Scientist: The target is the lipid/polyisoprenoid-binding YceI-like domain-containing protein from Pseudoalteromonas.

Target sequence: MLKPLLFSVLGLSAQFAQAWQLDAAHSDVSFTSIKAGSVAENHHFKQLSGTINPAGELDLRLDLSSIESLIPIRNERMQKMLFDVAKFPEAKITANVSQHLKALKPGVQIIRQVPVTLSLHGQVATLNVDLVVNKGAQQLQVTPLRAVLINSRDFGLDSGIEALRKVAGLNTIATAVPVTFNLVFSE

Starting minibinder: SLEAKYRRYAAGMTENQLRQAYSSAFDDLMGYLRKGMEGNPEAREEIRILRILVKVLFERIKEVERAQQ

This is the structural model for those sequences.
């Protein structure tokens, strides 16, 4: 009696328990810093993790202490003066993509106006992003259709950027920040 | 030491990463020097750090180049 009922409940849960895991080794999130008016340099995060659970809830995390500029002292200053990683160790991206996943077909598709929530430096904002999705048999590859533009002011980062500017002896560091990514999820 | 720390850091870089890091660090260093900022106490420490990093990256690039010959 109990065994048949338990099997039916587990069977239903197992059939709908399609979860996607971020393949961190093949994924990247980067942003562009523009300094001295015209010098652009890309930085990325070495530590990413993420899931899309069976309910279609994306949870993507960037370890902010993993920031990589290829210049060690610049990494350290961004960790301490910009991100304040002792207090805010992660950026978190969440979204409900259940309807988008249900509508996906094999191959390359553009999905427009996907609402995502970014939690960064103790602030939260919603962004609408246009995505390119390539659906394979056991994998999703997700890139933005165009750079996602972040304003540092929306996340309380202007004072950290000003502190970095002063230490570096620069006349400007741009507060509009282009972001791009390649995210690979495996089933 | 700082130099030892930077050598460990550079040892984990690909050749393309080494060249990018070298170019970026060299440009930063030259920016300070062209502005004549050696006398500024905050810039002086930056210049010192960047000289060490530029040296380490240059030497590592040469090691990688020799290993390919």
């Amino acid at each position: 009696m109990l065994k048949p009922l338990l099997f039916s409940v587990l069977g239903l849960s197992a059939q709908f328990a399609q979860a996607w895991q971020l393949d961190a080794a093949h994924s990247d999130v980067s942003f562009t810093s523009i300094k001295a008016g015209s010098v652009a340099e890309n930085h990325h995060f070495k530590q990413l993790s993420g899931t899309i659970n069976p309910a279609g809830e994306l949870d993507l995390r960037l370890d902010l202490s993993s920031i990589e500029s290829l210049i060690p002292i610049r990494n350290e200053r961004m960790q301490k003066m910009l991100f304040d990683v002792a207090k805010f160790p992660e950026a978190k991206i969440t979204a409900n993509v259940s309807q988008h996943l249900k509508a996906l077909k094999p191959g390359v598709q553009i999905i427009r106006q996907v609402p995502v929530t970014l939690s960064l430096h103790g602030q939260v904002a919603t962004l609408n992003v246009d995505l390119v999705v390539n659906k394979g048999a056991q994998q999703l590859q997700v890139t933005p259709l165009r750079a996602v533009l972040i304003n540092s002011r929306d996340f309380g980062l202007d004072s950290g950027i000003e502190a970095l500017r002063k230490v570096a002896g620069l006349n400007t560091i741009a507060t509009a920040v282009p972001v791009t990514f390649n995210l690979v999820f495996s089933e | 030491s700082l130099e030892a720390k930077y050598r460990r850091y550079a040892a984990g870089m690909t050749e393309n990463q080494l060249r990018q890091a070298y170019s970026s660090a060299f440009d930063d260093l030259m920016g300070y020097l062209r502005k004549g900022m050696e006398g500024n106490p905050e810039a002086r420490e930056e210049i010192r750090i960047l000289r060490i990093l530029v040296k380490v990256l240059f030497e590592r690039i040469k090691e990688v180049e020799r290993a390919q010959q």

Every structure and outcome here is computed, with no binding measured.

The first trial swaps the binder's tyrosine 6 to methionine, methionine 13 to isoleucine and methionine 37 to tyrosine. Tyr6 rests on target Pro72, while the methionines graze target Leu70 and Gly169, respectively. What happens?

Colleague: The predicted effect is strongly negative. The binder has no reliable placement, and the blame can't be assigned to any one swap.

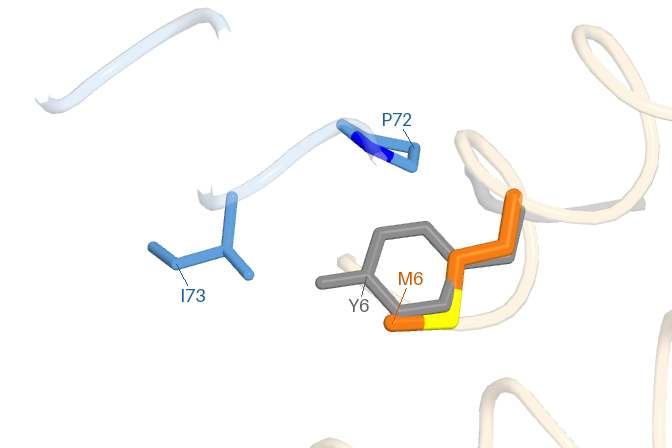
Tyrosine 6 to methionine, overlaid on the earlier pose near Pro72 and Ile73, with the old side chain gray, the new one orange and target residues blue. In every panel, a dashed line is a polar contact in that particular model; the discussion ignores those that don't recur across predictions.

Scientist: What about tyrosine 9 to glutamine? In helix 1, Tyr9 hydrogen-bonds to target Glu68 and Asn75 and lies against Pro72.

Colleague: That comes out behind in the prediction, with an uncertain pose. Glutamine can still form hydrogen bonds, so the missing ring may be the problem.

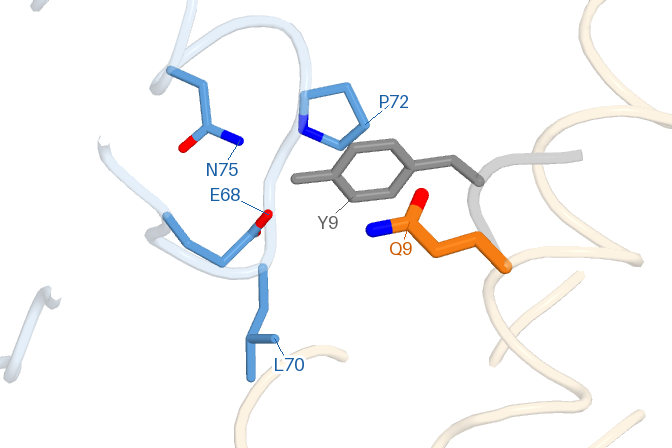
Tyrosine 9 to glutamine, with target Glu68, Leu70, Pro72 and Asn75.

Scientist: And aspartate 28 to histidine, in helix 2? Asp28 forms salt bridges with target Lys35 and Arg74, though it also sits near the like-charged Glu41.

Colleague: It is predicted to be strongly deleterious, and no convincing pose emerges. Histidine gives up the negative charge, and its rigid ring may fit poorly among these charged neighbors.

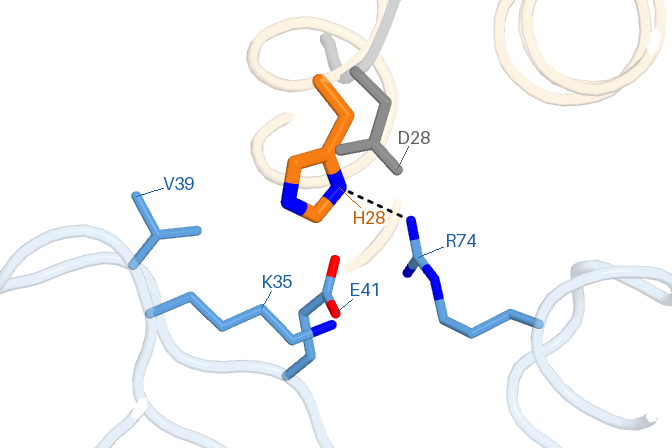
Aspartate 28 to histidine, with target Lys35, Val39, Glu41 and Arg74.

Scientist: Also in helix 2, Ala25 just brushes target Ile71. How does alanine 25 to valine fare?

Colleague: It is predicted to be beneficial and joins the working design. Valine packs against Ile71, probably filling hydrophobic space that alanine leaves open. Elsewhere, binder Tyr32 gains a hydrogen bond to the target's Gly169 backbone and Asp28 no longer sits close to Glu41, though binder Leu53 loses Ile71.

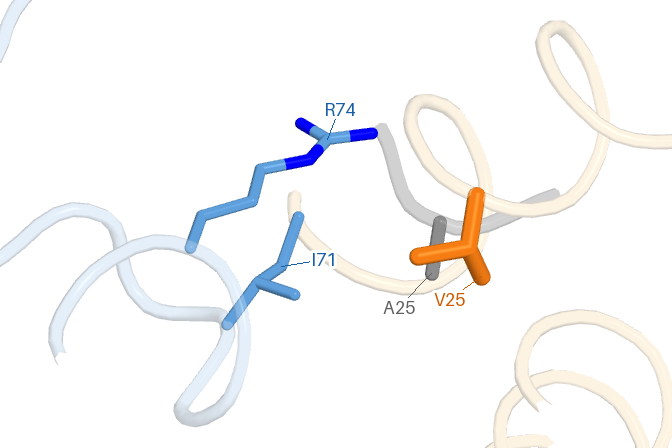
Alanine 25 to valine, with target Ile71 and Arg74.

Scientist: In helix 3, Ile49 now makes only light contact with target Ile73 and Arg77. What does isoleucine 49 to tryptophan do?

Colleague: The predicted effect is negative. Tryptophan presses against Ile71, Ile73 and Arg77, so the contacts don't explain the setback. Perhaps its bulk is awkward among the present neighbors.

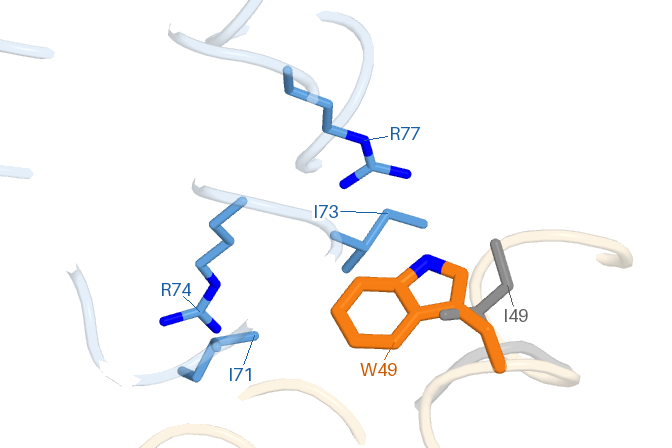
Isoleucine 49 to tryptophan, with target Ile71, Ile73, Arg74 and Arg77.

Scientist: How about tyrosine 6 to arginine, replacing a ring that leans on target Pro72?

Colleague: That falls far behind in the prediction. Arginine still reaches Pro72, but binder Lys5 loses its salt bridge to target Glu76. A flexible, charged side chain probably holds the proline less well than a flat ring.

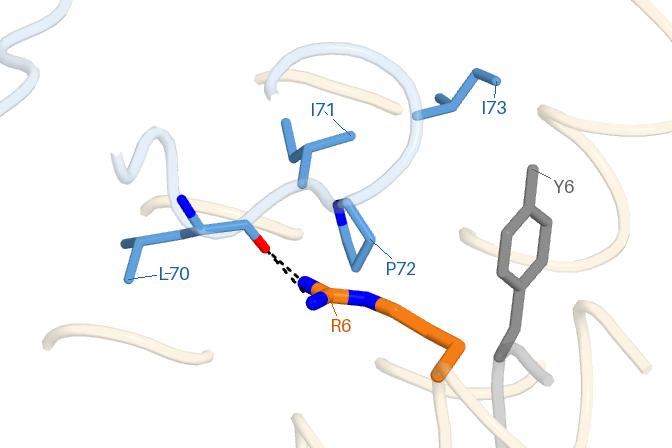
Tyrosine 6 to arginine, with target Leu70, Ile71, Pro72 and Ile73.

Scientist: Take tyrosine 9 to leucine. Tyr9 still contacts target Glu68, Asn75 and Pro72.

Colleague: Leucine is predicted to be strongly deleterious, leaving the pose unresolved. Being hydrophobic doesn't seem to be enough here.

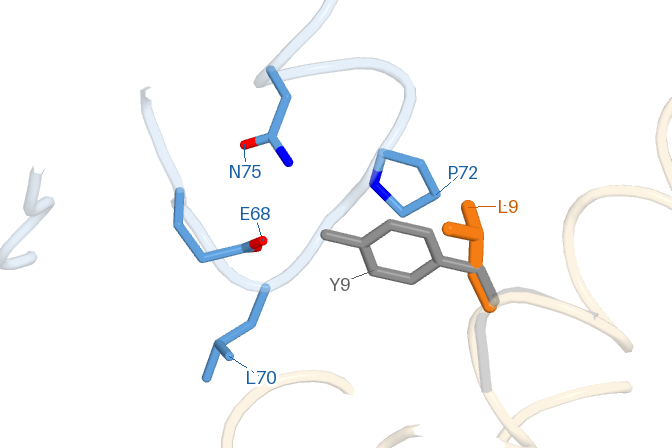
Tyrosine 9 to leucine, overlaid on the earlier pose with target Glu68, Leu70, Pro72 and Asn75.

Scientist: Glu46 in helix 3 forms a salt bridge with target Arg77. What follows from glutamate 46 to aspartate?

Colleague: The predicted effect is large and negative. Aspartate keeps the bridge and touches target Ile73. However, binder Gln20 loses target Leu70, and binder Tyr32 loses its hydrogen bonds to the backbone of target Ala168 and Gly169. The shorter side chain may preserve the bridge by tugging the binder away from other contacts.

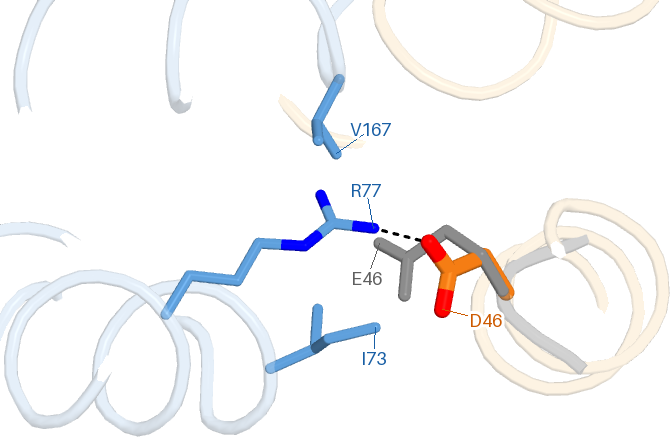
Glutamate 46 to aspartate, with the old binder overlaid on the new pose near target Ile73, Arg77 and Val167.

Scientist: Another trial combines tyrosine 9 to tryptophan, serine 24 to tyrosine and isoleucine 49 to glutamine. On the target, Tyr9 contacts Glu68, Asn75 and Pro72, Ser24 hydrogen-bonds to Glu41 and Arg74, and Ile49 skims Ile73 and Arg77.

Colleague: The combination comes out behind in the prediction. Trp9 hydrogen-bonds to Glu68 and covers Leu70 and Pro72. Tyr24 lies against Glu41, Leu70 and Ile71 and bonds to the target's Asn42 backbone, while Gln49 meets Ile73. The binder shifts, costing its Gln17 and Tyr32 contacts with the target. Added bulk may be responsible, but no swap is isolated.

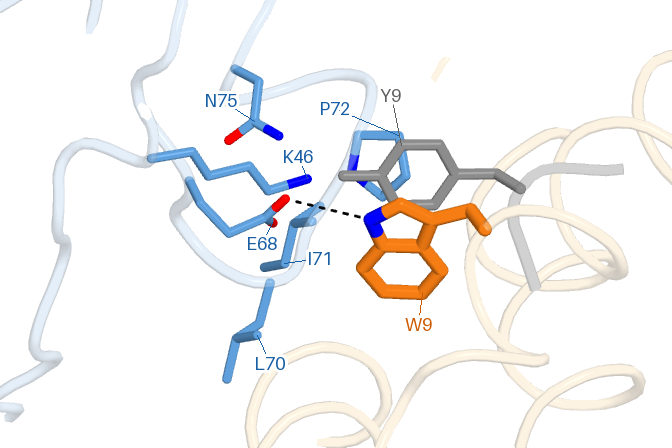
Tyrosine 9 to tryptophan, with target Lys46, Glu68, Leu70, Ile71, Pro72 and Asn75.

Scientist: Consider lysine 5 to asparagine, serine 24 to tyrosine and valine 25 to tyrosine together. Lys5 pairs with target Glu76, Ser24 bonds to Glu41 and Arg74, and Val25 sits against Ile71.

Colleague: They are predicted to be strongly deleterious. Asn5 finds no lasting partner. Tyr24 spreads over target Lys35, Val39, Ala40 and Glu41, while Tyr25 meets Leu70, Ile71 and the Ser69 backbone. The pose moves, pulling binder Tyr6 and Tyr9 off target Pro72. The new rings may wedge the binder aside, though the lost salt bridge could also matter.

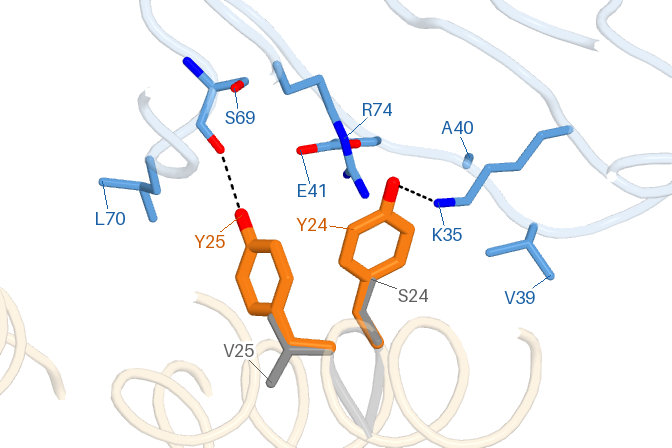
Serine 24 to tyrosine and valine 25 to tyrosine, with the old binder overlaid on the new pose near target Lys35, Val39, Ala40, Glu41, Ser69, Leu70 and Arg74.

Scientist: What about isoleucine 49 to glutamate, given Ile49's glancing contact with target Ile73 and Arg77?

Colleague: It lands far behind in the prediction. The binder adopts a different pose, with Glu49 against Pro72 and Ile73 and hydrogen-bonded to the Ile73 backbone. A charge probably suits this hydrophobic patch poorly.

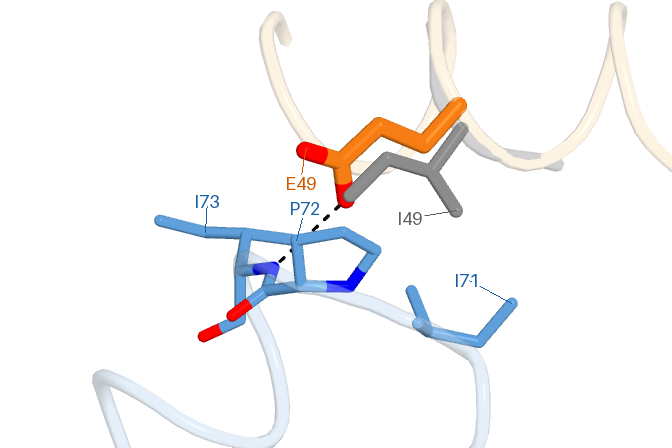
Isoleucine 49 to glutamate, with the old binder overlaid on the new pose near target Ile71, Pro72 and Ile73.

Scientist: In the working design, Met13 in a binder loop rests on target Leu70. How does methionine 13 to valine do?

Colleague: The predicted effect is strongly negative, with no dependable pose. Valine may be too short to reach Leu70, or its branching near the backbone may disturb the loop.

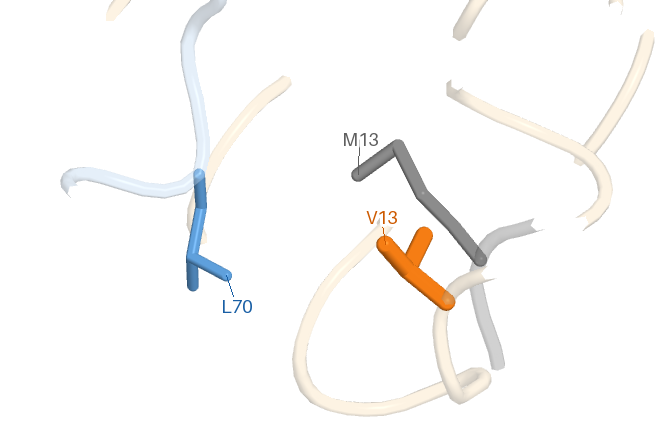
Methionine 13 to valine, with target Leu70.

Scientist: And tyrosine 9 to isoleucine, at the ring that meets target Glu68, Asn75 and Pro72?

Colleague: It is predicted to be strongly deleterious, and the binder's placement is unclear. Like leucine, isoleucine offers no flat face, which may be what Pro72 needs.

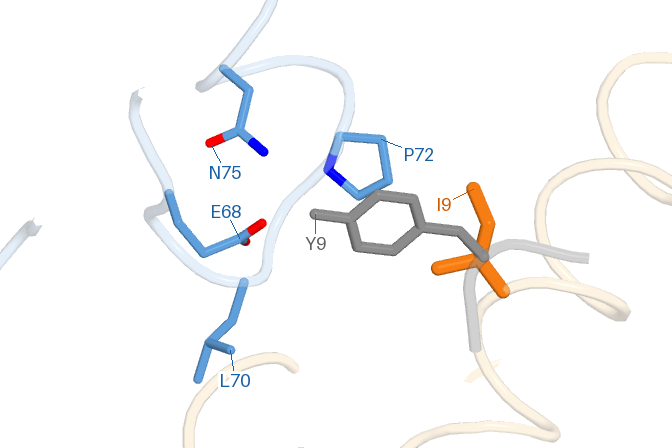
Tyrosine 9 to isoleucine, with target Glu68, Leu70, Pro72 and Asn75.

Scientist: What of tyrosine 9 to phenylalanine? Tyr9 has those same hydrogen bonds to target Glu68 and Asn75, and its contact with Pro72.

Colleague: Phenylalanine comes out ahead in the prediction and enters the working design alongside Val25. The hydrogen bonds disappear, and the ring packs against target Leu70 and Pro72. This suggests that the ring is what matters, and that the hydroxyl's bonds may not repay the cost of taking it out of water.

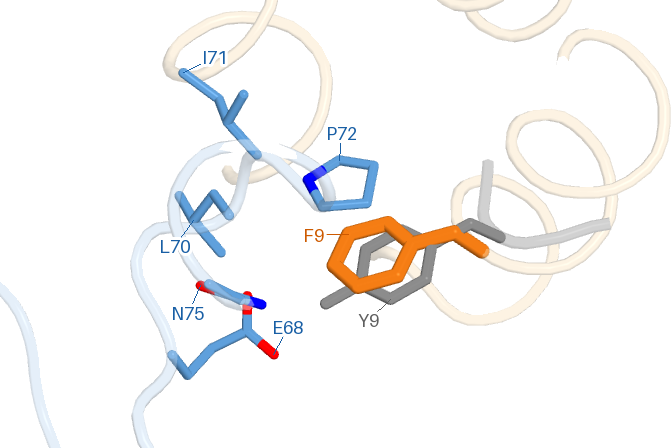
Tyrosine 9 to phenylalanine, with target Glu68, Leu70, Ile71, Pro72 and Asn75.

Scientist: Now take aspartate 28 to methionine, isoleucine 49 to tryptophan and leucine 53 to phenylalanine. Asp28 bridges to target Lys35 and Arg74, Ile49 contacts Ile73, and Leu53 contacts Pro72.

Colleague: The predicted effect is positive, and all three are kept. Trp49 covers Ile71 and Ile73, and Phe53 covers Ile71 and Pro72. Met28 only grazes Lys35 and Ile71, so the salt bridges go, as do binder Ala21's contact with Leu70, Ser24's bond to Arg74 and Tyr32's to Gly169. Fuller hydrophobic packing may outweigh those losses. Trp49 alone is predicted to be deleterious in the earlier design, so context seems to matter, and no single swap earns the credit.

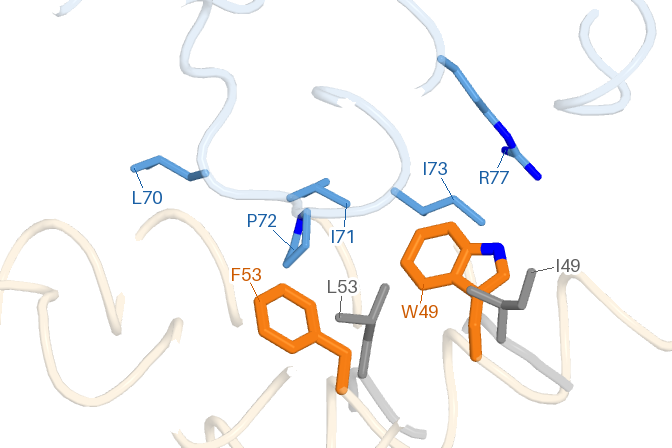
Leucine 53 to phenylalanine and isoleucine 49 to tryptophan, with target Leu70, Ile71, Pro72, Ile73 and Arg77.

Scientist: Which design is best overall?

Colleague: This one, with Phe9, Val25, Met28, Trp49 and Phe53. It comes out far ahead of the start in the prediction, with a confidently modelled interface.

Final sequence: SLEAKYRRFAAGMTENQLRQAYSSVFDMLMGYLRKGMEGNPEAREEIRWLRIFVKVLFERIKEVERAQQ

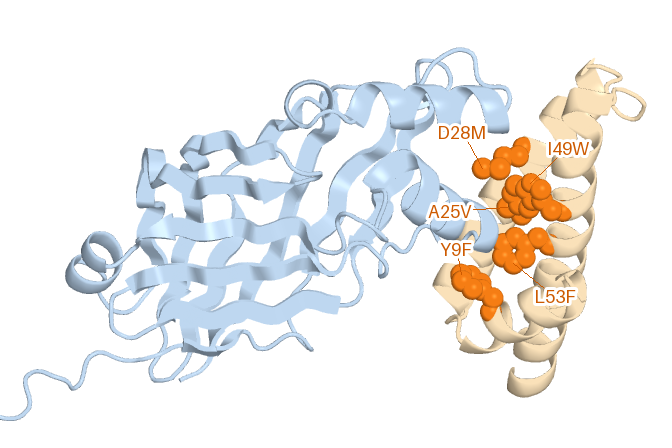
The final complex, with the target pale blue, the binder pale orange and side chains that differ from the start as orange spheres.

Scientist: So what does this target want from a binder?

Colleague: The predictions favor hydrophobic cover over target Leu70, Ile71, Pro72 and Ile73. That means aromatic rings at binder positions 6 and 9 against Pro72, methionine at 13 reaching Leu70, and a compact valine at 25 against Ile71. Trp49 and Phe53 extend the cover, though they are favored only as a set with Met28.

Around that patch, the best design keeps binder Lys5 paired with target Glu76, Glu46 with Arg77, Ser24 with Glu41, and Tyr32 with the Ala168 backbone. The predictions disfavor arginine at 6, glutamate at 49, the nonaromatic residues tried at 9, shorter side chains at 13 and 46, histidine at 28, and the combinations that put tyrosine at 24.